User: The target is a STAS-like domain-containing protein: MAHVIKTVVLPDGALASRKNAIPYRQEILQILSENSDGLVNIDLKGVKTISGSFADECIGVLVMQIGFENLIKRIKLINGSQNVVRSIADAINIRKLEMSSQI

The starting binder is a nanobody, numbered sequentially along its chain: QVQLQESGGGLVQAGGSLRLSCAASGSISAFDRIDWDRQAPGKQRELVATIYIIGLVYYADSVKGRFTISRDNAKNTVYLQMNSLKPEDTAVYYCNAHNKYGGGRKDKYWGQGTQVTVSS

Predicted complex (target, then binder):
Amino acid sequence: MAHVIKTVVLPDGALASRKNAIPYRQEILQILSENSDGLVNIDLKGVKTISGSFADECIGVLVMQIGFENLIKRIKLINGSQNVVRSIADAINIRKLEMSSQI
Amino acid sequence: QVQLQESGGGLVQAGGSLRLSCAASGSISAFDRIDWDRQAPGKQRELVATIYIIGLVYYADSVKGRFTISRDNAKNTVYLQMNSLKPEDTAVYYCNAHNKYGGGRKDKYWGQGTQVTVSS
């Protein structure tokens, strides 16, 4: 069983700004780069809504930076609502499909 | 057209466990997500758990920590492991799969349901 390295807590409320997502993506990436294995929890407890742009910049972009398989085995979403988890899942899948269609 | 068949329901005492299976006649990799819903008598159907094609999962608050959704792509089967069952978990449980195209409700496929009854 993979162990949890650290939990990254996303901000409360409506998450819409792509610019505001960047520091959280950078934190996730730094934790993953400093640790060769284990999970990062992404805590969504306070997130009421999340735009596709925020979800993409925060997590979707990580597909491009560390690869789909590495990302999905290294992150875990916790405490998210149905719509928030769906938005993040969609952002990951869109980026995965973009990589698959590149020749 | 994919057919879904639920199994594993039954009668169990409170605190017990059941494992539901949702077997698909075709590849489950064709769907962007597969859900388990439930409907108790006199209540609205509610989402229990979701597994996305990318591997992420979602759980309703009422089952979080007690239920686990998983899949086996080789067997074209999605599972719902239900632990620490309570009388309020009594319902007909349905699996449903969302078409990769559009993901809308009209592209949704349903099973016939399996009864879970939890006695006090």

Model: All structures and binding effects discussed here come from computation, not measurement.

User: Is the nanobody a worse binder after Ile54→Val and Lys106→Phe?

Model: No, it is predicted to bind better, and this candidate becomes the incumbent, the design that further mutations build on. In CDR2, Val54 keeps isoleucine's contacts with target Phe68, Ala89, Ile92 and Asn93, so a smaller branched side chain seems sufficient for this largely hydrophobic patch. Binder Tyr52 also gains contact with target Val85. Position 106, in CDR3, has no lasting contact before or after, but neither mutation can be credited alone.

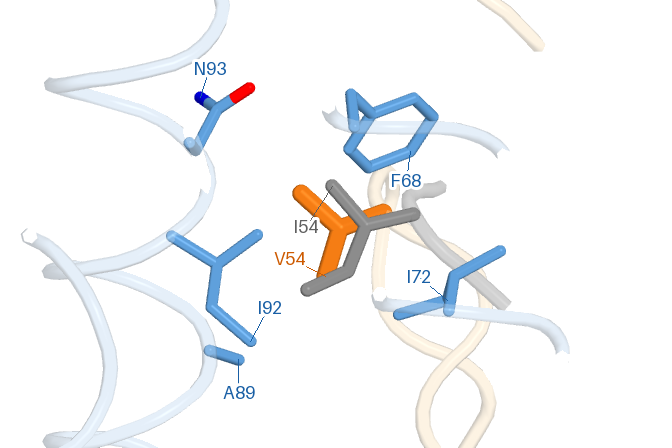
Ile54→Val, with the old side chain gray, the new one orange, and target Phe68, Ile72, Ala89, Ile92 and Asn93 blue. These views use one predicted model apiece and draw its polar contacts as dashes; the text counts only contacts that most of the models share.

User: After Tyr52→His and Val54→Ile, how well does it bind?

Model: Probably far less well than the incumbent, which stays. Tyr52 in CDR2 lies against target Val85, Arg86 and Ala89, whereas the candidate cannot be placed reliably. Isoleucine already fits position 54 in the starting design, so suspicion falls on histidine, whose smaller, more polar ring may cover that helical surface poorly.

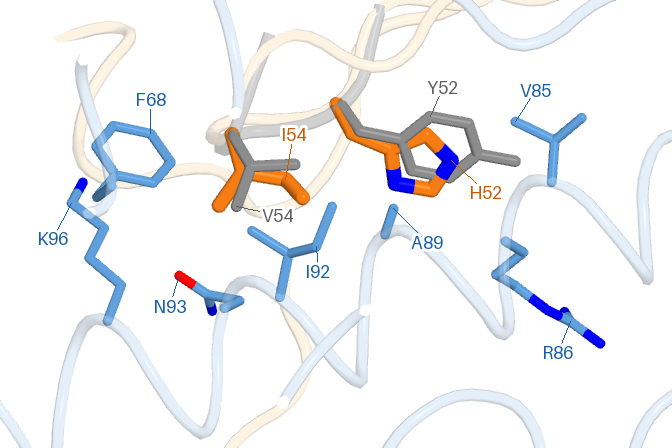
Tyr52→His and Val54→Ile, overlaid on the earlier pose beside target Phe68, Val85, Arg86, Ala89 and Ile92.

User: True or false: relative to the incumbent, Thr50→Asp with Tyr52→Val would favor binding.

Model: False; the pair is predicted to disfavor binding strongly. In the incumbent's CDR2, Thr50 only grazes target Gln82, while Tyr52 covers the neighboring helical surface. No dependable binding arrangement emerges for the candidate. Valine may lack the ring's reach, and aspartate may be costly to shield from water, but their effects cannot be separated.

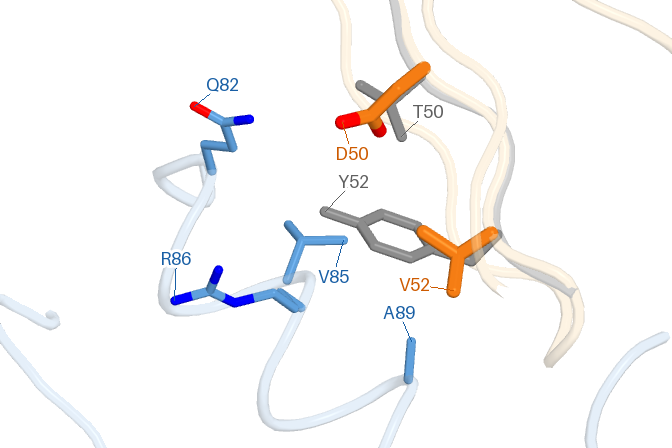
Thr50→Asp and Tyr52→Val, superimposed on the earlier pose near target Gln82, Val85, Arg86 and Ala89.

User: Do Asn99→Gln and Tyr101→Val leave binding unchanged?

Model: No, predicted binding goes up, and both mutations join the incumbent. One lengthens an amide side chain, and the other replaces an aromatic ring with a small branched group. Neither CDR3 position touches the target consistently, before or after, so the contacts do not explain the gain.

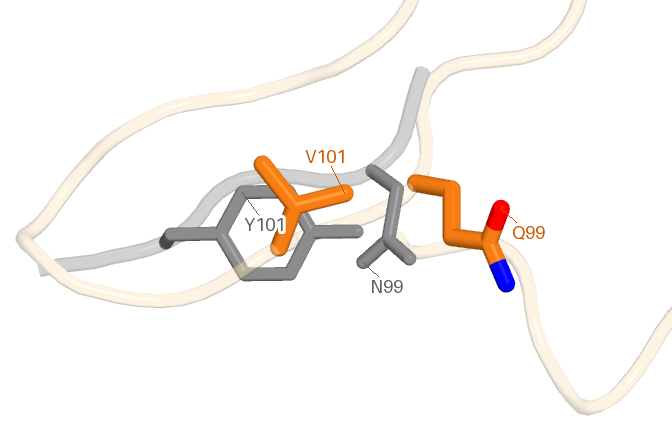
Asn99→Gln and Tyr101→Val, with no target residue near enough to show.

User: What's the effect of Leu56→Ile on binding?

Model: Positive, by prediction, so this candidate is the new incumbent. Leu56 in CDR2 meets target Ile72, Leu77, Ile88, Ala89 and Ile92. Isoleucine keeps all of these except Ile88, and binder Tyr52 loses its contact with target Val85. The gain therefore comes without added contacts; branching closer to the backbone may simply suit the shape of this hydrophobic patch.

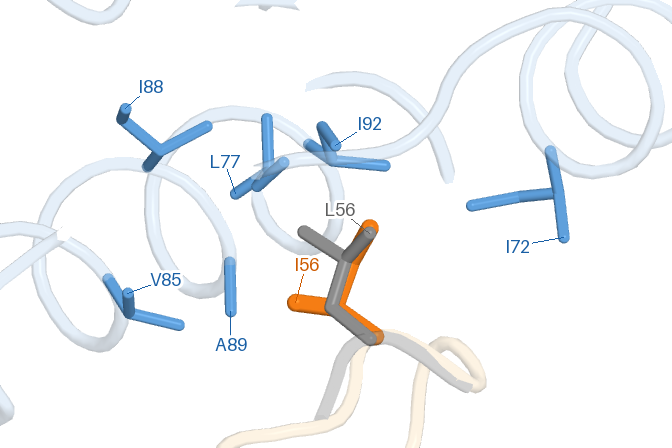
Leu56→Ile among target Ile72, Leu77, Val85, Ile88, Ala89 and Ile92.

User: Is it a worse binder than the incumbent after Ile53→Val and Tyr58→Asn?

Model: Yes, it is predicted to bind far worse. In CDR2, Tyr58 rests on target Ser81, Gln82 and Val85, while Ile53 just brushes target Asn93. The candidate sits differently, with Asn58 and Val53 only skimming target Glu69 and Gln65, respectively. Losing the broad tyrosine ring plausibly removes an anchor, although that mutation is not isolated.

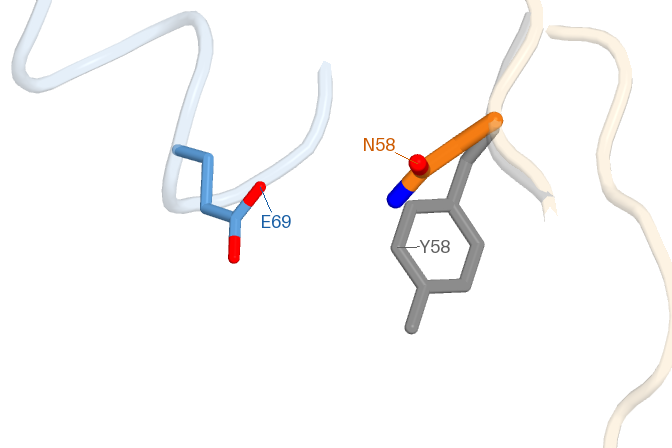
Tyr58→Asn near target Glu69, with the old binder overlaid on the new pose.

User: How well does it bind after Tyr52→Trp?

Model: Probably less well than before, so tyrosine stays. Binder Tyr52 contacts target Arg86 and Ala89. Tryptophan keeps those and adds Gln82 and Val85, while binder Thr50 gains a hydrogen bond to target Gln82. These extra contacts do not account for the decline, though the larger ring may fit less comfortably against the helix.

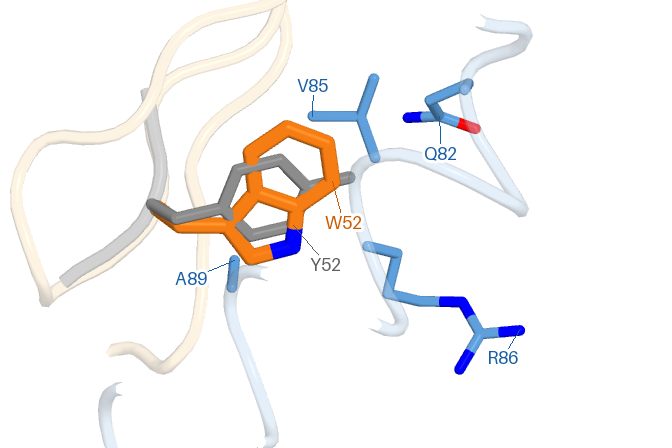
Tyr52→Trp beside target Gln82, Val85, Arg86 and Ala89.

User: True or false: Asp32→Tyr would favor binding relative to the incumbent.

Model: False; it is expected to disfavor binding. Asp32 in CDR1 sits near target Asp90, another negative charge. Tyrosine instead lies against Asp90 and hydrogen-bonds to it, and binder Arg33 is no longer close to the similarly positive target Arg86. All of that looks helpful, so the contacts leave the loss unexplained.

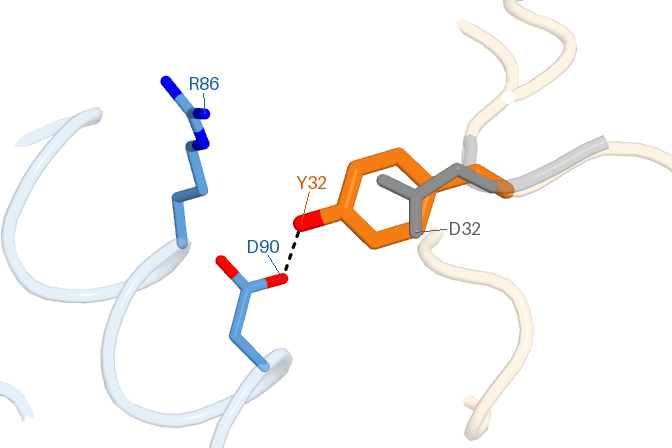
Asp32→Tyr with target Arg86 and Asp90.

User: Do Tyr52→Glu and Tyr58→Thr leave binding unchanged?

Model: No, computed binding drops sharply. The incumbent's two tyrosines together cover target Ser81, Gln82, Val85, Arg86 and Ala89, and without them the candidate has no convincing placement. A flexible acid and a short alcohol probably cannot replace those flat surfaces, even with positive target Arg86 nearby.

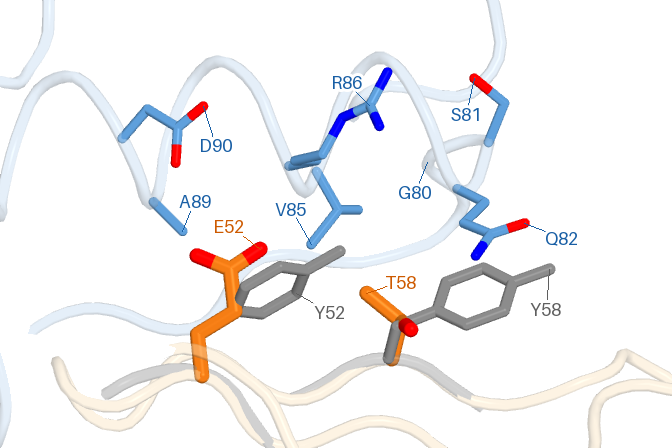
Tyr52→Glu and Tyr58→Thr, mapped onto the earlier pose by target Ser81, Gln82, Val85, Arg86 and Ala89.

User: What's the effect of Arg33→Ala with Tyr52→Ala?

Model: Negative, and heavily so in the predictions. Alanine at CDR1 position 33 removes the positive charge near target Arg86, but alanine at binder position 52 strips away the ring lying on target Arg86 and Ala89. How the candidate would dock is uncertain. Any relief from repulsion seems too small to offset the lost packing.

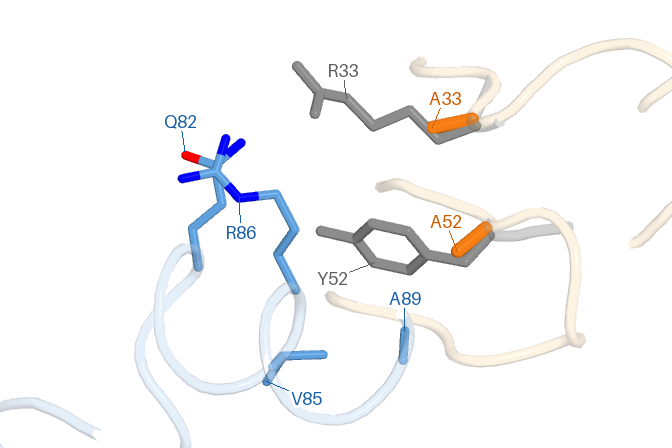
Arg33→Ala and Tyr52→Ala, overlaid on the earlier pose with target Gln82, Val85, Arg86 and Ala89.

User: Is the nanobody a worse binder after Tyr52→Asp and Val54→Thr?

Model: Yes, it is modelled to bind far worse than the incumbent, and no reliable complex emerges. Aspartate replaces the ring on target Arg86 and Ala89 with a short, charged group. Threonine resembles valine in shape but brings a hydroxyl to the position facing target Phe68 and Ile92. Both mutations may undermine nonpolar packing.

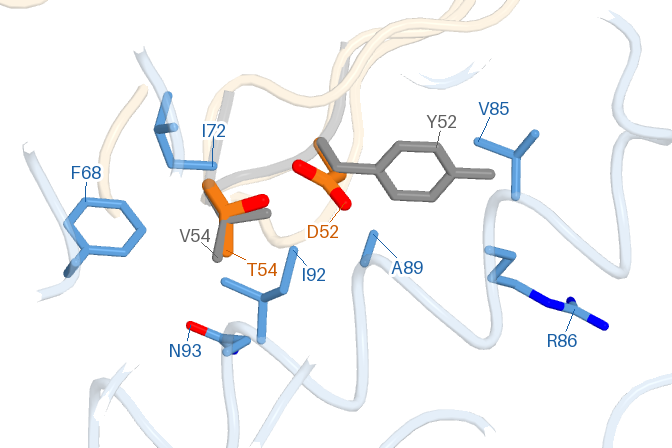
Tyr52→Asp and Val54→Thr, placed on the earlier pose near target Phe68, Arg86, Ala89, Ile92 and Asn93.

User: After Val54→Ser and Ile56→Leu, how well does it bind?

Model: Probably much less well than before. Both binder positions leave the hydrophobic patch around target Ala89 and Ile92 as the nanobody shifts. Ser54 hydrogen-bonds to the backbone of target Gln65 and touches Ile66, while Leu56 meets target Asn70. Leucine is compatible with the original site in earlier designs, so the small, polar serine is the likelier cause of the move.

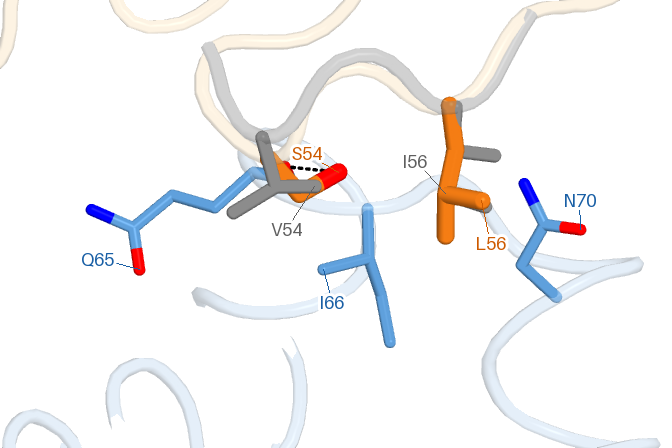
Val54→Ser and Ile56→Leu by target Gln65, Ile66 and Asn70, with the old binder superimposed on the new pose.

User: True or false: Ile53→Thr with Ile56→Tyr would favor binding over the incumbent.

Model: False; predicted binding is far weaker. Binder position 53 still only brushes target Asn93. Tyr56 keeps target Ile72, Leu77 and Ile92 and hydrogen-bonds to the backbone of target Ile75, but loses Ala89. Binder Tyr58 also loses target Val85. A bulky ring at 56 may disturb the seating of CDR2, though threonine could contribute too.

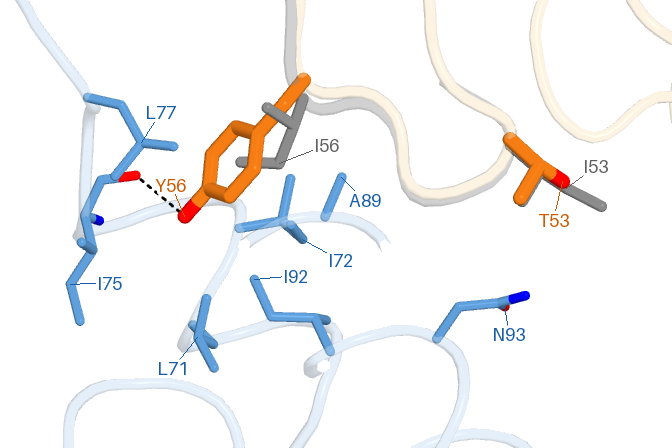
Ile53→Thr and Ile56→Tyr amid target Ile72, Ile75, Leu77, Ala89, Ile92 and Asn93.

User: Is binding unchanged by Tyr52→Asp and Ile53→Val?

Model: No, it is expected to fall steeply. The incumbent's Tyr52 lies on target Arg86 and Ala89, while its Ile53 hardly reaches target Asn93. The candidate has no trustworthy pose to compare. Since valine is a conservative replacement at a marginal position, trading the ring for an acid is the more plausible problem.

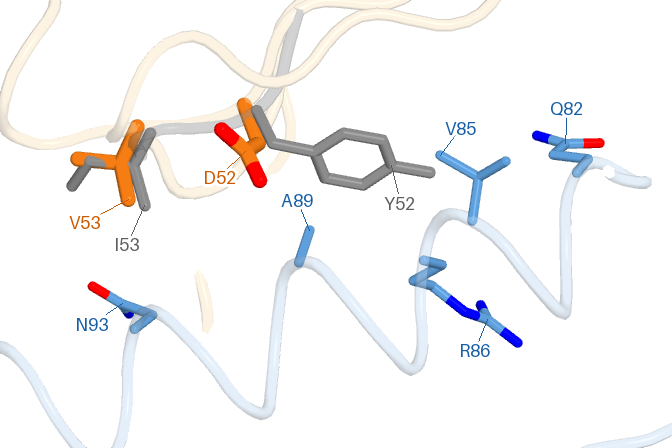
Tyr52→Asp and Ile53→Val, set on the earlier pose beside target Gln82, Val85, Arg86, Ala89 and Asn93.

User: What's the effect of Arg33→Lys and Tyr58→Ser?

Model: Negative, with a large predicted loss. The nanobody docks differently: its position 33, formerly near target Arg86, now meets target Met64. Ser58 holds no stable contact, whereas tyrosine covers target Ser81, Gln82 and Val85. Lysine preserves the charge, which suggests that the missing ring matters more.

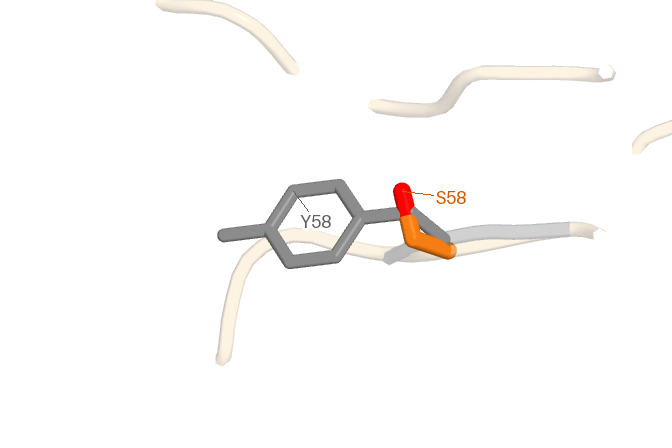
Tyr58→Ser, with the old binder overlaid on the new pose and no target residue close enough to draw.

User: Does it bind worse than the incumbent after Ile53→Gln and Tyr58→Arg?

Model: Yes, far worse in the predictions. The pose changes, and binder position 58 exchanges its packing around target Gln82 for a salt bridge with target Glu69. Binder position 53 loses its light touch on target Asn93. The new charge pair apparently cannot compensate for the original fit.

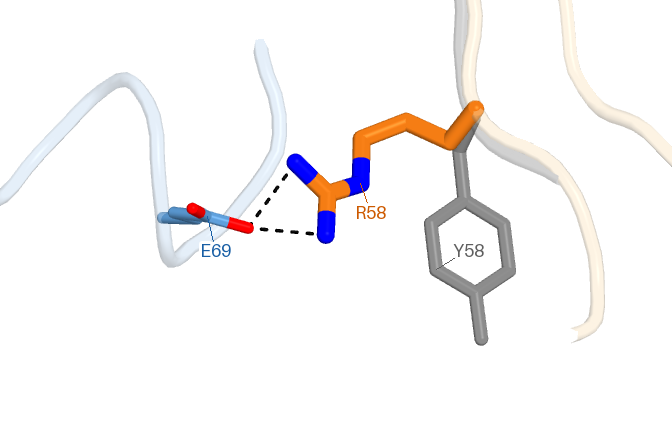
Tyr58→Arg and target Glu69, with the old binder mapped onto the new pose.

User: After Arg33→Tyr and Tyr58→Arg, how well does it bind?

Model: Probably far less well, so the incumbent stays. In an altered pose, binder position 33 leaves target Arg86 to lie against Met64 and Met99 and hydrogen-bond to Gln102. Arg58 rests on target Glu69 instead of Ser81, Gln82 and Val85. Each candidate lacking Tyr58 moves or cannot be placed, suggesting that this ring helps orient the binder, though it is never mutated alone.

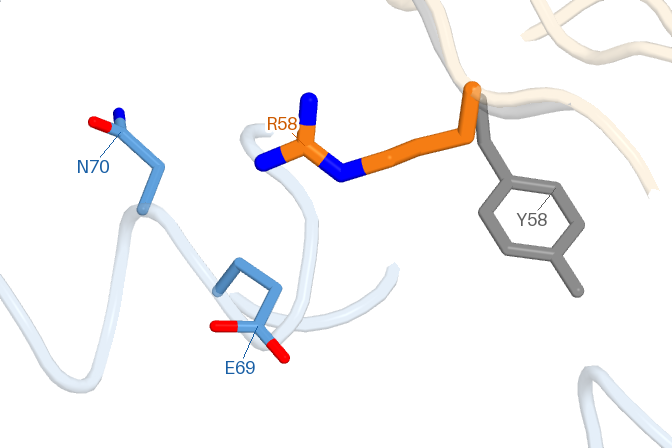
Tyr58→Arg near target Glu69 and Asn70, with the old binder placed on the new pose.

User: Which design is best overall?

Model: The incumbent carrying Ile54→Val, Leu56→Ile, Asn99→Gln, Tyr101→Val and Lys106→Phe. It is predicted to bind far better than the start, with a confidently modelled interface.

Its sequence is: QVQLQESGGGLVQAGGSLRLSCAASGSISAFDRIDWDRQAPGKQRELVATIYIVGIVYYADSVKGRFTISRDNAKNTVYLQMNSLKPEDTAVYYCNAHQKVGGGRFDKYWGQGTQVTVSS

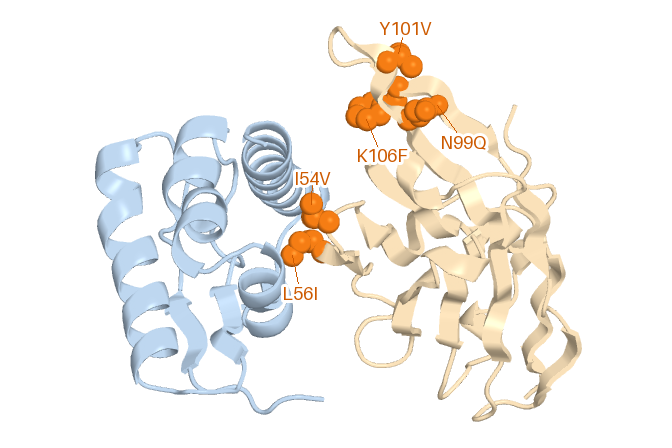
The whole final complex, with the target pale blue, the binder pale orange, and side chains that differ from the start as orange spheres.

User: What does this target want from a binder?

Model: The predictions favor an interface carried by CDR2. Binder Tyr52 lies on target Arg86 and Ala89, and Tyr58 on target Ser81, Gln82 and Val85, with framework Leu47 also against Gln82. Compact, branched hydrophobic side chains suit binder positions 54 and 56: valine against target Phe68, Ala89, Ile92 and Asn93, and isoleucine against target Ile72, Leu77, Ala89 and Ile92. The favored design also carries Gln99, Val101 and Phe106 in CDR3, though their roles are unexplained.

The predictions argue against replacing either tyrosine, even with tryptophan at 52. On the evidence of paired mutations, they also disfavor polar residues at 54 and a bulky ring at 56. They favor preserving this close packing over adding hydrogen bonds or salt bridges, or removing the like charges at binder Asp32 and Arg33.